Biochemist: The target is the UDP-N-acetylglucosamine transferase subunit ALG13 from Pyricularia, and the binder is a 64-residue minibinder.
Target sequence: MNIDTSPPAAEAAHSHLPRRAFVTIGATAGFRSLLEQVLRPEFLRWMRGYGFVRMTVQCGSDLEWFRSSLAAVADTCGVEVDCFQYTTSMRDYIMPCRPVEGVCNAGIVICHAGAGTVVDVSRCGVPFVVVPNEGLMDNHQAELATHLDKERWAVAAKPEALPQAIRRAHEQAYAGGLAPQPEVSAGVSEDAGFPAPEHERITLLDWMTLSCYDDASSSTLATLGQPSASDMSSENKSRSARHPHARPVS
Starting binder, the first parent: SARRRRRLARMYRFIIRWLRRQLREAIADEGLDAAENDPYYRELRAQLRRVQRALREEERAARR
All of this is in silico: the structures are modelled, and the binding outcomes are predictions drawn from a model's score of the interface, not measurements. The first round is F14W + Y40Q. In the binder's helix 1, Phe14 packs against the target's Leu144, His147 and Trp153; in helix 3, Tyr40 only grazes His140, Pro244 and Pro248. How does the variant bind compared with the parent?

Structural biologist: It is predicted to bind more tightly. Trp14 keeps all three of Phe14's contacts and adds a hydrogen bond to His147, while Gln40 merely brushes Met137 and Asp138. A larger aromatic that can also hydrogen-bond probably suits this patch, though the two substitutions weren't separated. Only a better-ranked variant replaces the parent, so both are carried forward.

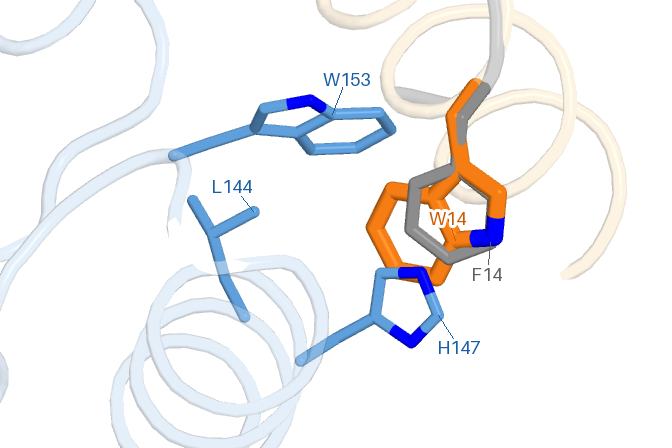
Close-up of F14W with the old binder laid onto the new pose: old side chain gray, new one orange, and target residues Leu144, His147 and Trp153 blue. Each close-up shows one of several predicted models, with close polar atoms joined by dashes; the text goes by what most predictions agree on, which may be fewer bonds.

Biochemist: Next is M11V + R21Y, both in helix 1. Met11 packs on the target's Leu148 and Trp153, and Arg21 forms a salt bridge with Glu143. What is the expected affinity change?

Structural biologist: None to speak of, so the parent stays. Val11 keeps only Trp153, and Tyr21 finds no steady partner. The binder's Arg7 and Leu8 pick up contacts with Glu151 and Trp153, which may offset the lost salt bridge.

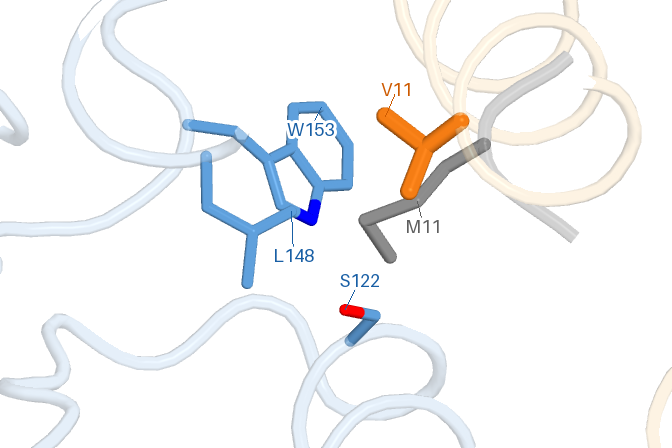
Close-up of M11V with target residues Ser122, Leu148 and Trp153.

Biochemist: Then R4L + I27Q. Arg4, near the start of helix 1, hydrogen-bonds to the target's backbone at Ser122 and Arg123; Ile27, further along that helix, has no steady contact. In short, what is the expected effect on binding?

Structural biologist: No effect is expected, and neither substitution is kept. Leu4 can't replace Arg4's hydrogen bonds and touches nothing steadily, nor does Gln27. The prediction suggests those bonds contribute little, although Met11 also gains packing on Ser122.

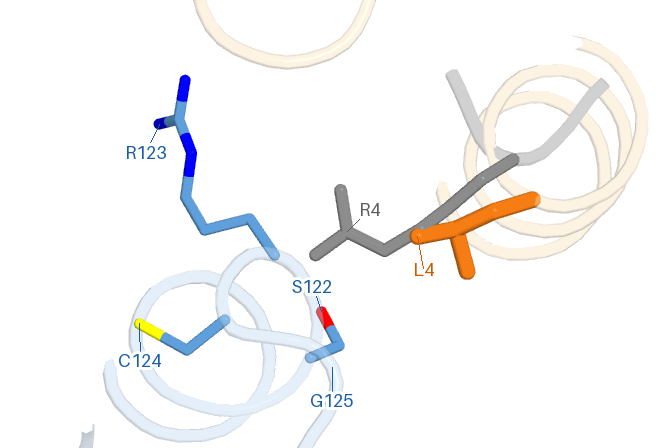
Close-up of R4L with target residues Ser122, Arg123, Cys124 and Gly125.

Biochemist: Now W18E + Y41H. Trp18 in helix 1 packs on the target's His140, Glu143 and Leu144 and hydrogen-bonds to Glu143; Tyr41 in helix 3 touches nothing steadily. Were the binder to carry both, how would it fare?

Structural biologist: Likely worse than the parent, which stands. Glu18 loses the aromatic packing and sits near Glu143, which carries the same charge, so repulsion is a plausible cause. His41 does reach Thr220, so the pair's effect can't be pinned wholly on position 18.

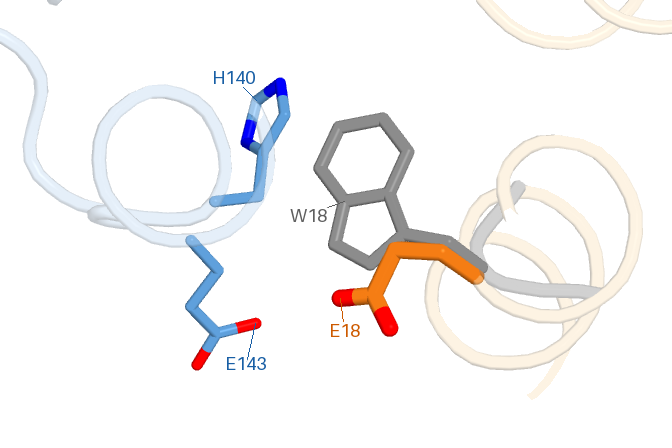
Close-up of W18E with the old binder laid onto the new pose, showing target residues His140 and Glu143.

Biochemist: M11F + L44M returns to Met11, with its packing on Leu148 and Trp153. Leu44 in helix 3 just grazes His140. Is binding impaired?

Structural biologist: Yes, severely, by the prediction, so neither is adopted. Yet Phe11 keeps both old contacts and adds Val118 and Ser122, while Met44 loses its slight one. The contact list doesn't explain so large a drop; the bulkier ring may fit poorly.

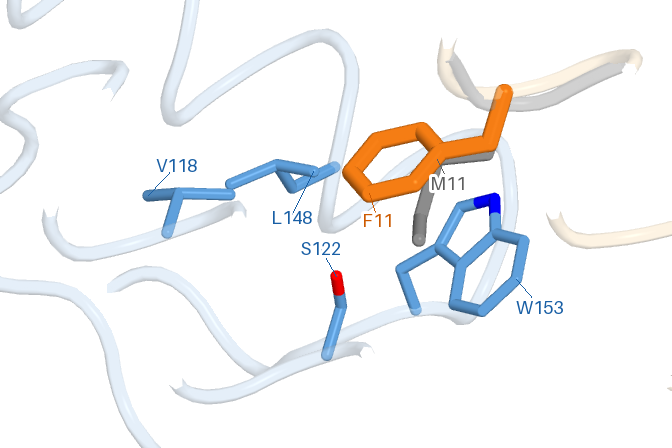
Close-up of M11F with the old binder laid onto the new pose, showing target residues Val118, Ser122, Leu148 and Trp153.

Biochemist: The next round is L8I + L19Y, again in helix 1. Leu8 packs on the target's Ser122 and Leu19 on its Ala115. How does this variant bind compared with the parent?

Structural biologist: Far more weakly, according to the model, and the parent is unchanged. Ile8 scarcely meets Ser122, while Tyr19 still packs on Ala115. Trp18 loses Leu144 and Val51 loses Ala115. A large ring beside small Ala115 may push the helix out of place, but Ile8 could share the blame.

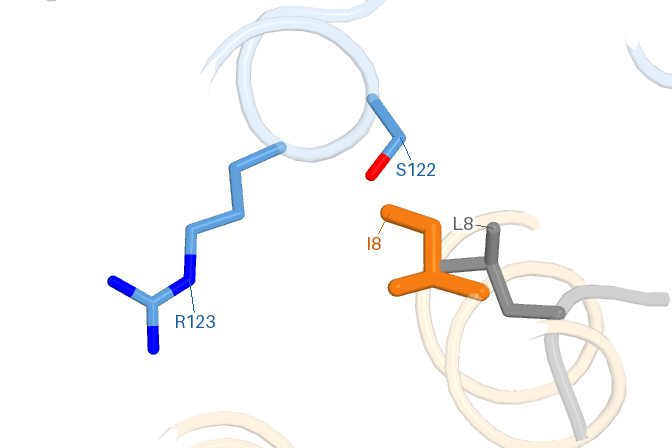
Close-up of L8I with target residues Ser122 and Arg123.

Biochemist: Consider R4Y + M11E. Arg4 holds the backbone of Ser122 and Arg123; Met11 packs on Leu148 and Trp153. What affinity change is expected?

Structural biologist: Essentially none, and the parent remains. Tyr4 keeps a hydrogen bond to Ser122's backbone and packs on Gly125. Glu11 hydrogen-bonds to His147 and still packs on Trp153, which may compensate for its like charge near Glu151.

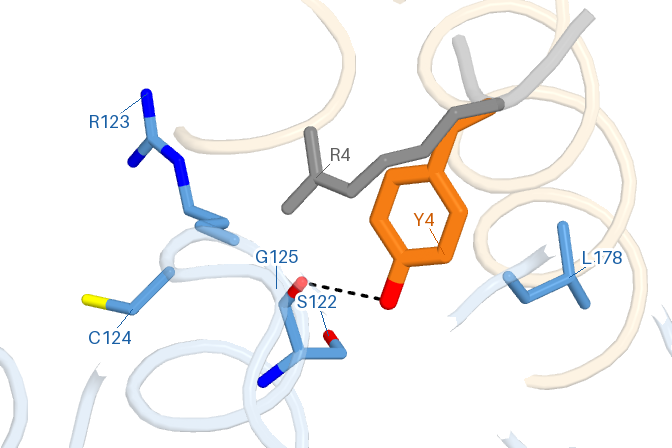
Close-up of R4Y with target residues Ser122, Arg123, Cys124, Gly125 and Leu178.

Biochemist: E36N + R45M moves to helices 2 and 3. Neither Glu36 nor Arg45 has a steady target contact. Briefly, what should we expect for binding?

Structural biologist: No real change is expected, so the parent carries on. Asn36 now packs on Arg201 and Ile202 and hydrogen-bonds to Ile202's backbone; Met45 packs on Ile202 and Asp206. Val51 loses Ala115, however, so these extra contacts may simply be traded for others.

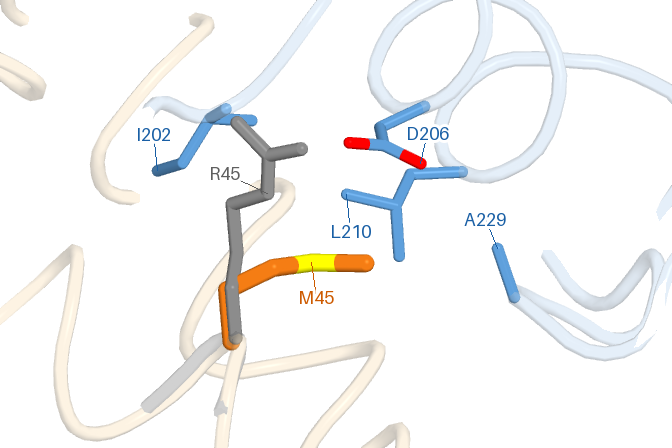
Close-up of R45M with the old binder laid onto the new pose, showing target residues Ile202, Asp206, Leu210 and Ala229.

Biochemist: With Y12E + A54F, Tyr12 in helix 1 starts out packed on the target's Val119 and hydrogen-bonded to Ser122, and Ala54 in helix 3 only skims Val119. How would the binder fare with both?

Structural biologist: Likely on par with the parent, which is retained. Glu12 still packs on Val119 but drops the Ser122 bond. Phe54 packs on Val119, Asp120 and Arg123, and that added surface may make up for the loss.

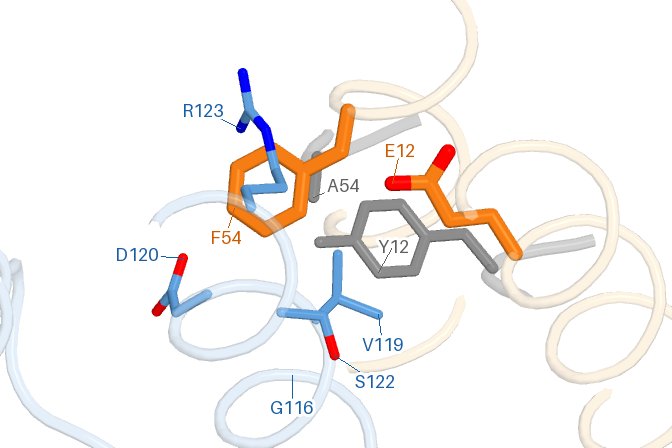
Close-up of Y12E + A54F with target residues Gly116, Val119, Asp120, Ser122 and Arg123.

Biochemist: I15L + R20L is another helix 1 pair. Ile15 packs on the target's Leu144; Arg20 has no steady contact. Is binding impaired?

Structural biologist: Yes, the prediction is weaker binding, and the parent keeps its place. Leu15 only skims Ala115, Val119 and Leu144, and Leu20 still contacts nothing. Tyr12 also loses its bond to Ser122. Even a side chain of similar size and greasiness seems to fit less well at 15, though R20L may contribute.

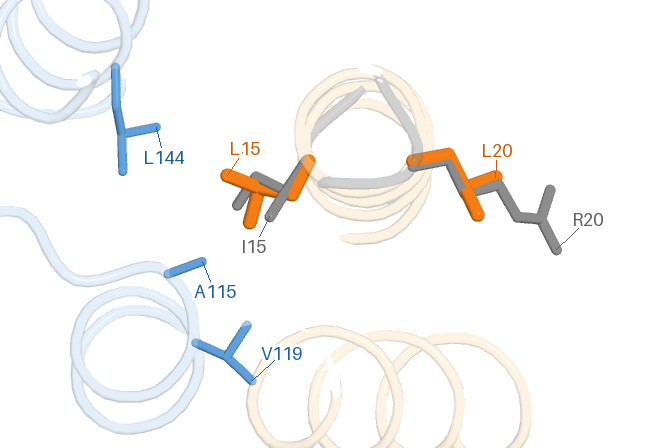
Close-up of I15L + R20L with the old binder laid onto the new pose, showing target residues Ala115, Val119 and Leu144.

Biochemist: W14H + R45L changes the Trp14 carried forward earlier, which packs on Leu144, His147 and Trp153 and hydrogen-bonds to His147. Arg45 is free of steady contacts. How does the variant compare with the parent?

Structural biologist: It is modelled as a much weaker binder, so Trp14 stays. His14 keeps the His147 bond and some packing but loses Leu144. Leu45 gains Thr220 and Thr223, evidently without rescuing the design. The smaller, more polar ring probably covers this greasy patch less well.

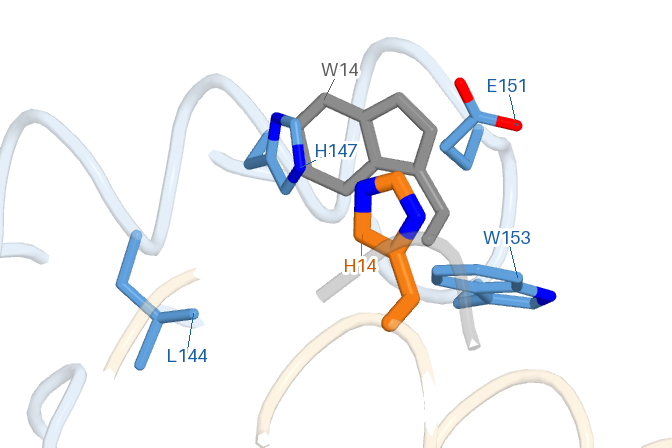
Close-up of W14H with target residues Leu144, His147, Glu151 and Trp153.

Biochemist: I15Y + R53L comes next. Ile15 packs on Leu144, while Arg53 in helix 3 has no steady contact. What is the expected affinity change?

Structural biologist: A large decrease; the parent is kept. Tyr15 actually gains contacts, packing on Ala115, Val118 and Leu144 and hydrogen-bonding to Ala115's backbone. But Tyr12 loses Ser122 and Arg50 loses its packing on Gly116, so the bulkier residue may disturb its neighbours. Leu53 touches nothing steadily.

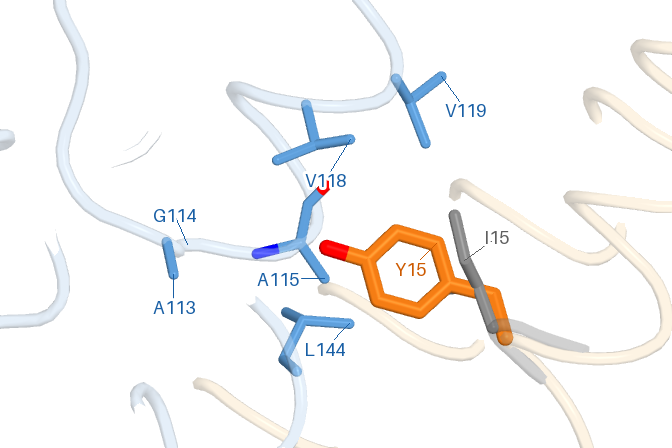
Close-up of I15Y with the old binder laid onto the new pose, showing target residues Ala113, Gly114, Ala115, Val118, Val119 and Leu144.

Biochemist: In R10S + W14A, Arg10 merely brushes the target's Trp153, whereas Trp14 has its full set of contacts with Leu144, His147 and Trp153. A short answer again: what effect on binding is expected?

Structural biologist: It is expected to diminish binding greatly, and the parent holds. Ala14 leaves only faint contact with His147 and Trp153, and Ser10 brushes Trp153 much as Arg10 did. Losing the large aromatic is the likelier cause.

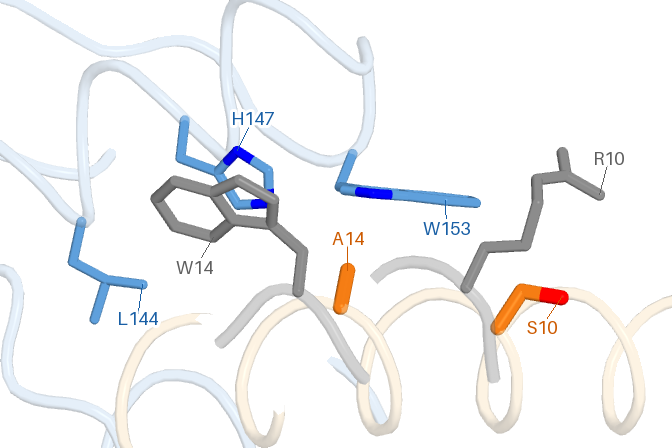
Close-up of R10S + W14A with target residues Leu144, His147 and Trp153.

Biochemist: Y12M + I15K alters two helix 1 contacts: Tyr12 with Val119 and Ser122, and Ile15 with Leu144. How would the binder fare?

Structural biologist: Likely far worse than the parent, which is not replaced. The model doesn't settle on a reliable placement, so the new contacts can't be read. A charged lysine where Ile15 met greasy Leu144 is a plausible problem, but Y12M may matter too.

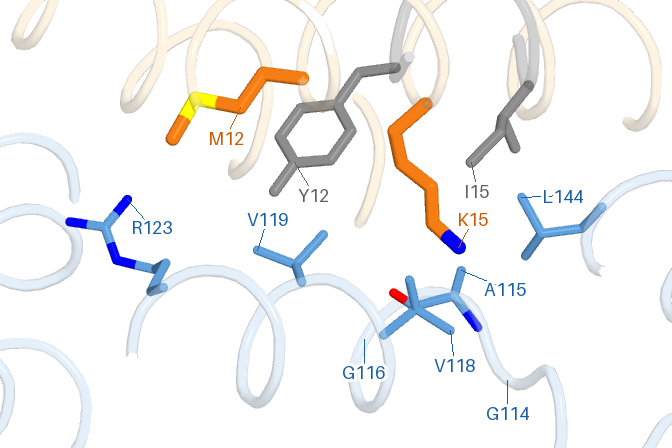
Close-up of Y12M + I15K with target residues Gly114, Ala115, Gly116, Val118, Val119, Arg123 and Leu144.

Biochemist: M11W + Q47Y puts two large aromatics in place of Met11, which packs on Leu148 and Trp153, and Gln47 in helix 3, which packs on Ala115. Is binding impaired?

Structural biologist: Yes, heavily, in the prediction, and the parent is untouched. Again the pose is too uncertain to interpret contacts. Excess bulk is a reasonable suspicion, but which position suffers more is unknown.

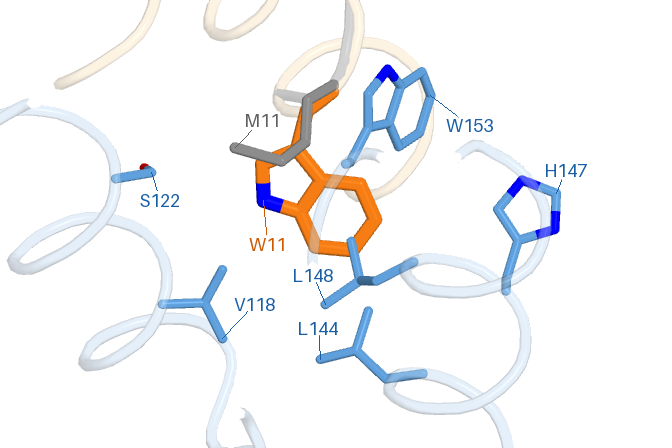
Close-up of M11W, the variant laid onto the earlier design's pose, with target residues Val118, Ser122, Leu144, His147, Leu148 and Trp153.

Biochemist: M11F + I27V tries Phe11 with a different partner. Met11 packs on Leu148 and Trp153; Ile27 has no steady contact. How does it bind compared with the parent?

Structural biologist: More weakly, by the prediction, so Met11 remains. Phe11 again adds Val118 and Ser122 to the old contacts, and Val27 touches nothing steadily. As both Phe11 variants fall short, the ring itself looks unfavorable, perhaps through its size.

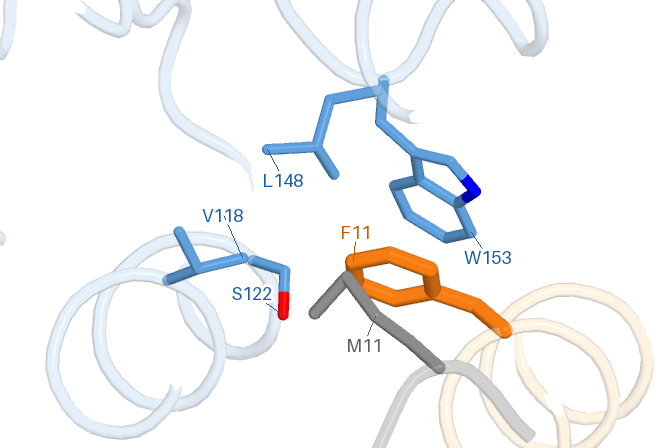
Close-up of M11F with target residues Val118, Ser122, Leu148 and Trp153.

Biochemist: R49K + R50K lies in helix 3. Arg49 just grazes the target's Asp231; Arg50 packs on Gly116 and forms a salt bridge with Asp120. What affinity change is expected?

Structural biologist: An increase, so both lysines join the parent. Lys50 keeps the packing and the salt bridge and adds a hydrogen bond to Gly116's backbone, while Lys49 has no steady contact. Retaining the positive charge opposite Asp120 probably matters, but the two changes weren't tested apart.

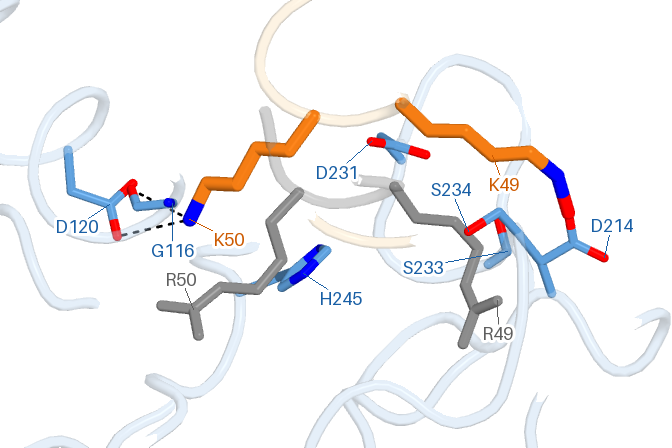
Close-up of R49K + R50K with target residues Gly116, Asp120, Asp214, Asp231, Ser233, Ser234 and His245.

Biochemist: Which design ends up best, then?

Structural biologist: The one carrying F14W, Y40Q, R49K and R50K, predicted to bind far better than the starting binder.
Final binder: SARRRRRLARMYRWIIRWLRRQLREAIADEGLDAAENDPQYRELRAQLKKVQRALREEERAARR

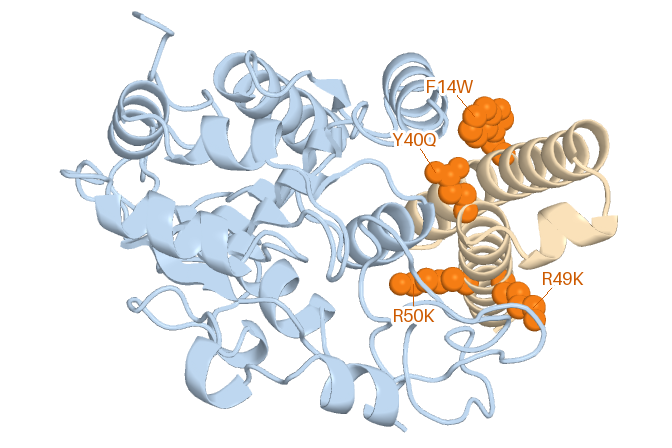
The whole final complex, target pale blue and binder pale orange, with the side chains that differ from the start as orange spheres.

Biochemist: What does this target want from a binder?

Structural biologist: The predictions favor a helix 1 that lays a greasy, partly aromatic face on the target. Position 14 wants a large aromatic, best as tryptophan, against Leu144, His147 and Trp153; histidine and alanine both come with large predicted losses. Position 15 favors isoleucine: leucine, tyrosine and lysine all score worse, each alongside another change. Position 11 accepts methionine, valine or glutamate, but avoid phenylalanine and probably tryptophan. Keep Trp18 near Glu143 rather than an acidic residue, and be wary of changing Leu8 and Leu19, which were only altered together.

In helix 3, position 50 wants a positive charge facing Asp120, with lysine apparently serving well. Other spots look forgiving: position 4 tolerates leucine or tyrosine, and Tyr12 can become glutamate, at least alongside A54F. Finally, don't simply count contacts: Phe11 and Tyr15 both gain some, yet their variants are predicted to bind more weakly.